The target is a type II toxin-antitoxin system RelE/ParE family toxin from Lactobacillus gasseri.

Target sequence: MSYLKKNCKKIIDRLDEFSAASNLSEIPSDPPPRCHPLTGNLNNKFAVDVSGNYRMIFEGYDKNDKLSIKKSEIVTIQIVAIDDYH

Starting nanobody, numbered sequentially along the chain: EVQLVESGGGLVQAGGSLRLSCAASGFSFSTAHTTWYRQAPGKEREWVAAIYRNGTLYYADSVKGRFTISRDNSKNTVYLQMNSLKPEDTAVYYCNVDVYRGDDYEDEYWGQGTQVTVSS

All structures and binding outcomes here are computed predictions, with no experimental measurement behind them.

With Y59I/E108Q, predicted binding weakens sharply, and the starting design remains the baseline. The binder's Y59, in CDR2, only grazes target A20, whereas E108, in CDR3, forms salt bridges with target K9 and K10. The variant has no reliable pose. Removing the negative charge beside two lysines is a plausible cause, although the swap at 59 may contribute.

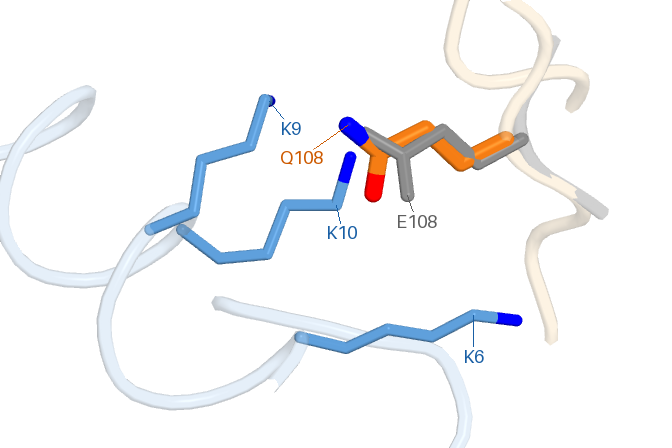
E108Q laid onto the baseline pose near target K6, K9 and K10, with the old side chain gray, the new one orange and target residues blue. Here and below, any dashes link polar atoms that lie close in one sampled model; some don't hold up in repeat predictions, and the text doesn't count them.

Of the baseline and the Y52A/Y59F variant, the better predicted binder is the baseline, by far. Y52 in CDR2 hydrogen-bonds to target E17 and rests against E17, P28, P32 and P33. Alanine offers neither a hydroxyl nor a ring to stack on prolines, which probably matters more than the conservative swap at 59. The variant cannot be placed with confidence.

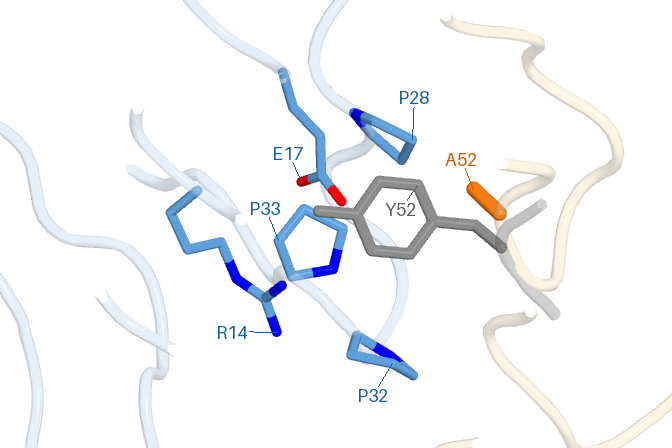
Y52A with target R14, E17, P28, P32 and P33.

For the R53Y/Y100F variant, the computed strength of binding shrinks greatly. In the baseline, R53 of CDR2 brushes target P31 and P32, and Y100 of CDR3 lies against P32. No dependable pose emerges, and these modest contacts do not explain so large a loss.

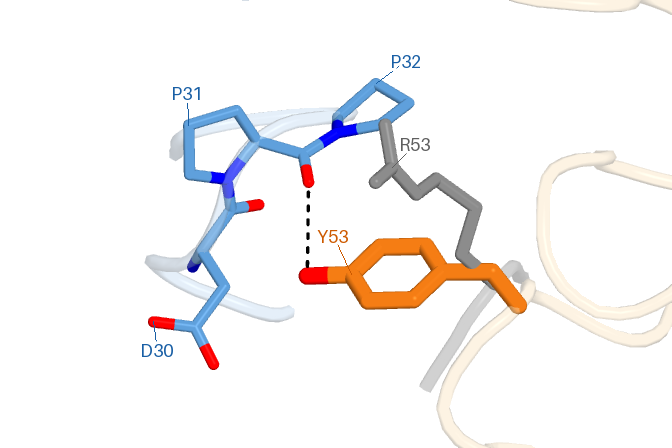
R53Y beside target D30, P31 and P32.

The A50G/Y59V variant is predicted to be a severely impaired binder, and its placement is uncertain. Both CDR2 residues make only glancing contact in the baseline, A50 with target E17 and Y59 with A20. Glycine adds flexibility and valine removes a ring, so the cost may lie in the binder's own structure.

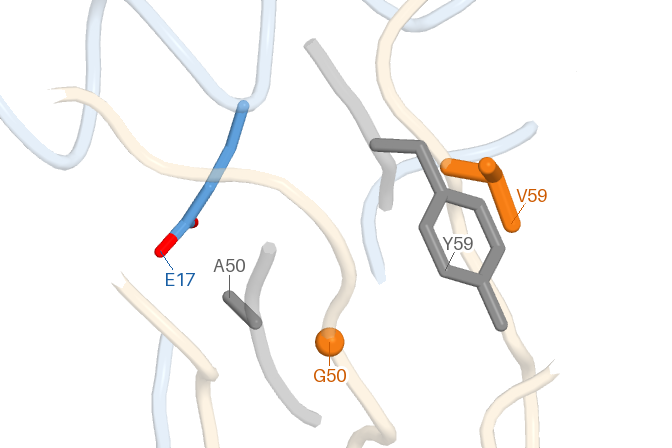
Y59V and A50G, with target E17.

T56S/Y58F is a predicted gain for binding and becomes the baseline. In CDR2, T56 skims target E26 and P28, while the smaller S56 settles against P28. F58 gives up the tyrosine's hydrogen bond to the E26 backbone and its contact with A21, and lies against E17, A20, E26 and I27. The binder's framework residues W47 and K64 both reach target A20, though E108 loses its salt bridge to K10. A plain ring may suit this partly nonpolar patch, but the two swaps cannot be judged separately.

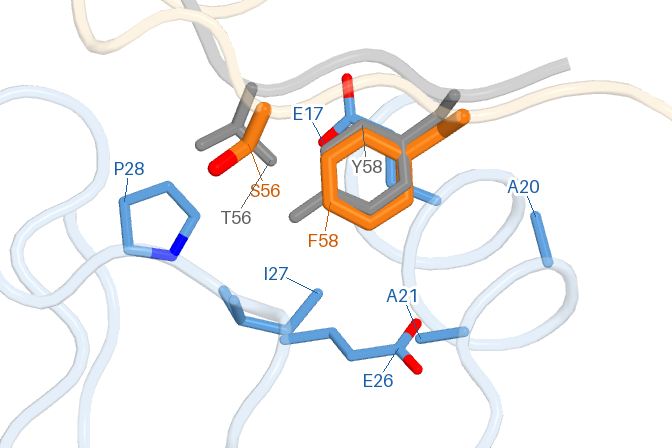
Y58F and T56S against target E17, A20, A21, E26, I27 and P28.

With S56L/F58Y, modelled binding falls steeply and no trustworthy pose remains. Leucine replaces the small serine next to target P28, and the hydroxyl returns to the ring beside A20 and I27. Since the starting design accommodates Y58, crowding by leucine is the likelier cause.

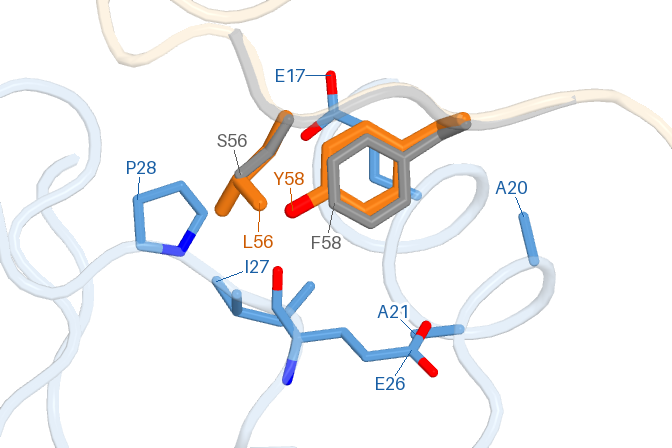
F58Y and S56L laid onto the baseline pose near target A20, E26, I27 and P28.

Between the baseline and N54R/S56N, the prediction strongly favors the baseline. In CDR2, position 54 trades its contact with target P28 for a salt bridge to D30, and N56 still touches P28. The framework's Y37 stops packing against target K9. These changes do not readily explain the drop, but they show that an added salt bridge is no guarantee of improvement.

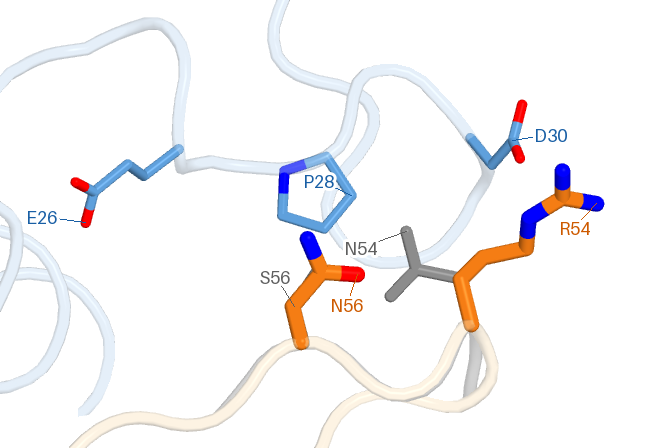
N54R and S56N near target E26, P28 and D30.

For S56A/E108R, the expected strength of binding drops markedly, and the pose is unresolved. Alanine removes a hydroxyl next to target P28. Arginine places a positive charge where E108 pairs with target K9, so repulsion is the more obvious suspect.

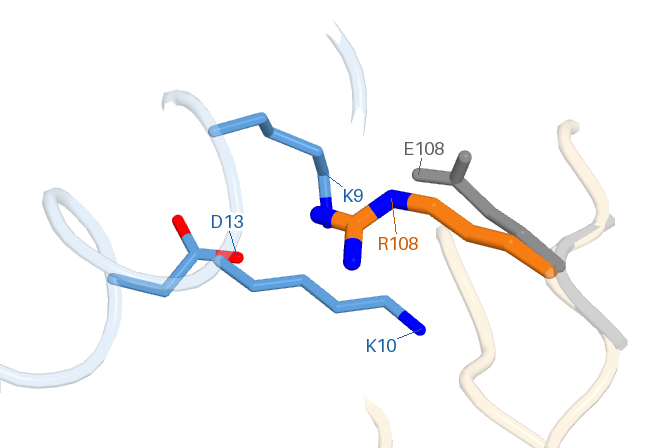
E108R laid onto the baseline pose beside target K9, K10 and D13.

The computed verdict on Y52R/N54K is a badly impaired binder, with no credible pose. In this baseline Y52 hydrogen-bonds to both target R14 and E17 and lies against the prolines, while N54 touches P28. Arginine could pair with E17, but it would also bring like charge toward R14 and forfeit the aromatic ring.

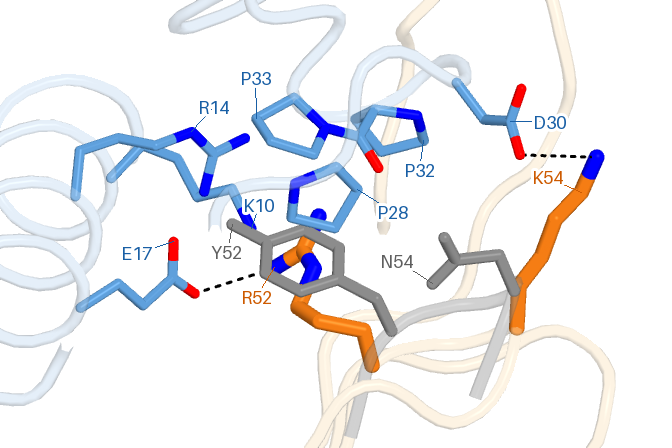
Y52R and N54K with target R14, E17, P28, D30, P32 and P33.

N54P/E106G is a gain for modelled binding and is carried forward. N54 had touched target P28, and E106 in CDR3 had formed a salt bridge with K10, yet neither replacement makes a lasting contact. The binder's R53 now lies on P28 and moves its backbone hydrogen bond from target P31 to P32. Y37 shifts its packing from target K9 to D13, and K64 releases A20. The benefit may be indirect, since proline restricts a loop and glycine permits turns that other residues resist.

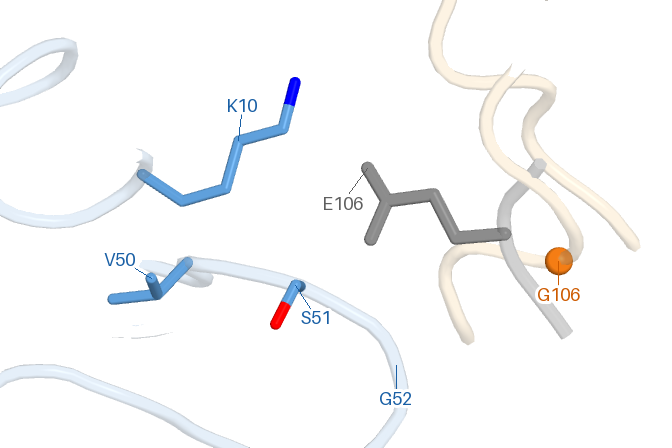
E106G near target K10, V50, S51 and G52.

With Y100M/Y105F, predicted binding improves, making this the new baseline. M100 keeps the tyrosine's contacts with target P31 and P32. F105, also in CDR3, retains P32, D49, V50 and S51 and adds P33. The binder's D103 comes to rest on P31, although D104 approaches the like charge of target D49. Side chains without hydroxyls may fit more closely around the prolines, but neither swap is tested alone.

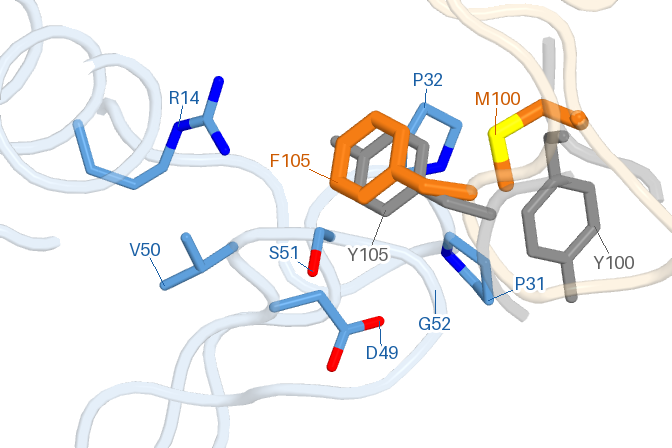
Y105F and Y100M with target P31, P32, D49, V50 and S51.

Of the baseline and F58W/F105Y, the baseline is expected to bind much better. F58 covers target E17, A20, A21, E26 and I27, and F105 spans the prolines and the D49 to S51 strand. The variant finds no convincing pose. Earlier baselines carry Y105, which suggests that tryptophan's bulk at 58 is the larger problem.

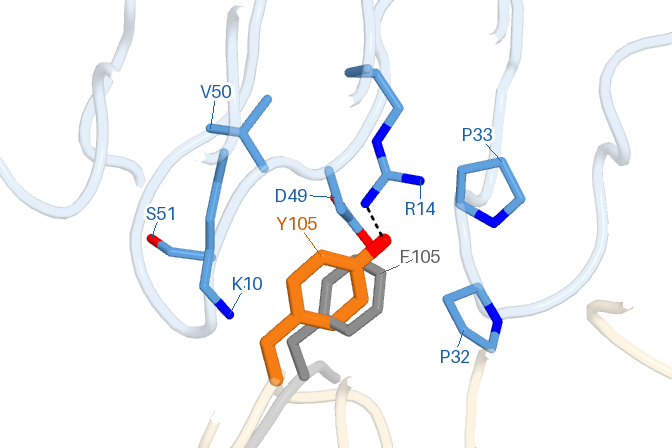
F105Y beside target P32, P33, D49, V50 and S51.

For M100W/E108Q, the predicted strength of binding shrinks considerably. W100 touches target P32 and D49 but leaves P31. Q108 still lies against K10, without the salt bridges that E108 makes to K9 and K10 in this baseline. The binder's D103 loses its hold on P31 and R34, and D104 its salt bridge to R34. Both the lost charge and a disturbed CDR3 could contribute.

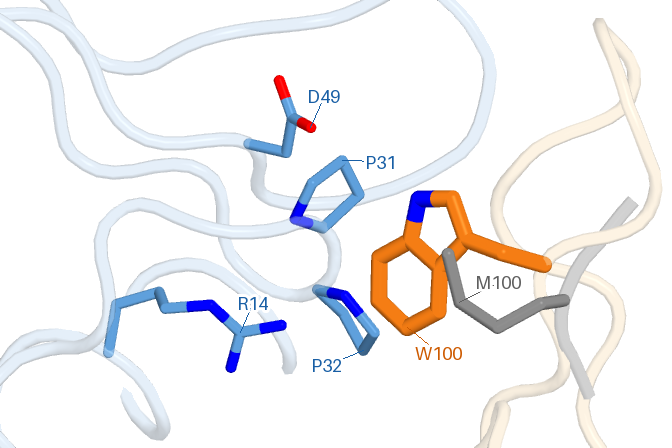
M100W near target R14, P31, P32 and D49.

F58L/E108D is modelled as a heavily impaired binder. Leucine keeps target E17, A20 and A21 but no longer reaches E26 or I27, and the shorter aspartate bridges only to K9, though it still touches K10. The pose shifts: F105 meets target K6 and N7, A50 leaves E17, and Y52 loses R14 and P32. Reach appears to matter even when nonpolar character and charge are preserved.

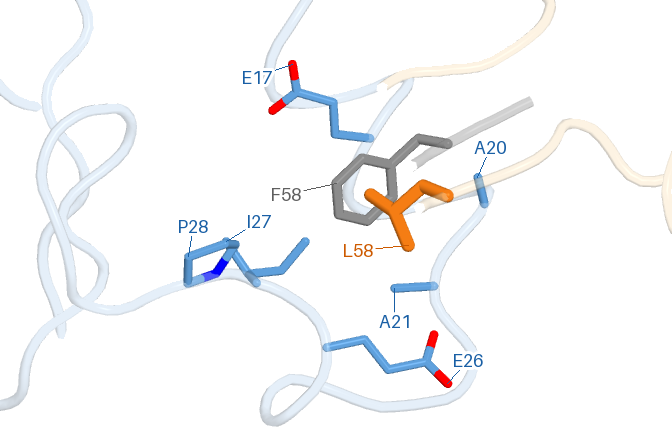
F58L against target E17, A20, A21, E26, I27 and P28.

A50K/M100Y is a large predicted loss for binding, with no secure pose. A50 now sits against target E17, and M100 against P31 and P32. Tyrosine occupies position 100 in earlier baselines, so suspicion falls on lysine, which may lack room at 50 despite the opposite charge of E17.

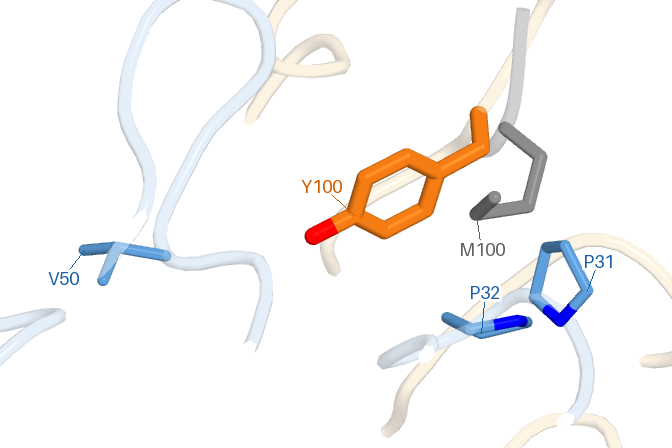
M100Y laid onto the baseline pose near target P31, P32 and V50.

With D103S/F105Y, computed binding weakens. D103 lies on target P31 and makes a backbone hydrogen bond to R34, whereas serine just grazes P31. Y105 keeps P32 and the D49 to S51 strand but loses P33. Both changes thin the contact with the proline-rich loop, which plausibly accounts for the decline.

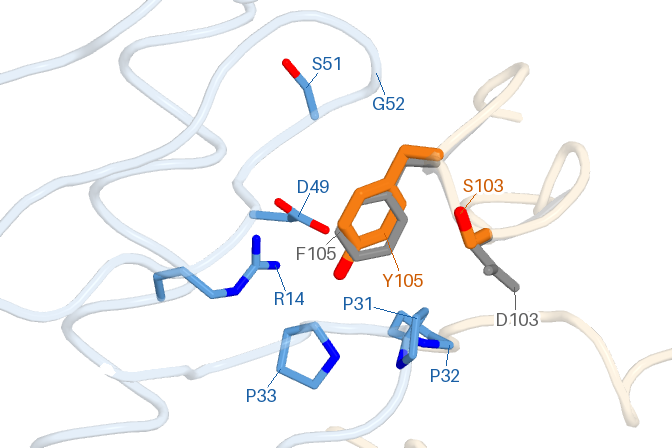
F105Y and D103S with target P31, P32, P33, D49 and S51.

The best design overall carries N54P/T56S/Y58F/Y100M/Y105F/E106G. It is predicted to bind far better than the starting nanobody, with a confidently modelled interface.

Final sequence: EVQLVESGGGLVQAGGSLRLSCAASGFSFSTAHTTWYRQAPGKEREWVAAIYRPGSLFYADSVKGRFTISRDNSKNTVYLQMNSLKPEDTAVYYCNVDVMRGDDFGDEYWGQGTQVTVSS

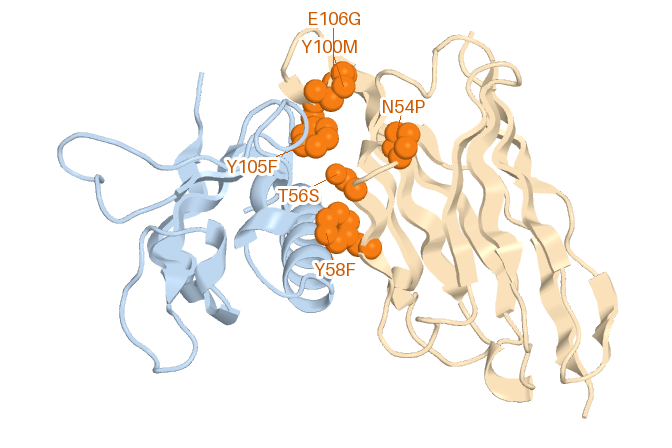
The whole final complex, with the target pale blue, the binder pale orange and side chains that differ from the start as orange spheres.

The predictions favor a binder that pairs polar groups with the target's charged helix and fits closely around its proline-rich loop, although every variant changes two positions and single-residue preferences remain inferences. On the helix, target K9 and K10 call for acidic partners, supplied by a full-length glutamate at binder position 108 and by D98. The binder's Y37 hydrogen-bonds to target K9 and D13, and H33 to E17, while W47 and W110 add aromatic packing. Tyrosine at 52 links the two regions, bonding to R14 and E17 while covering three prolines.

Around the loop, the favored binder has phenylalanine at 58 over target A20 and I27, a small serine at 56 beside P28, and methionine at 100 with phenylalanine at 105 around P31 to P33. R53 bonds to the loop's backbone, and D103 and D104 engage target R34. Proline at 54 and glycine at 106 are favored together without steady contacts of their own.

The predictions discourage neutralizing, shortening or reversing the charge at binder position 108, removing the ring at 52, enlarging 50 or 56, and placing tryptophan at 58 or 100 or leucine at 58. Basic residues at 54 bring no predicted benefit in the pairs tried, and Y59 is best left alone, since every variant that replaces it fares much worse.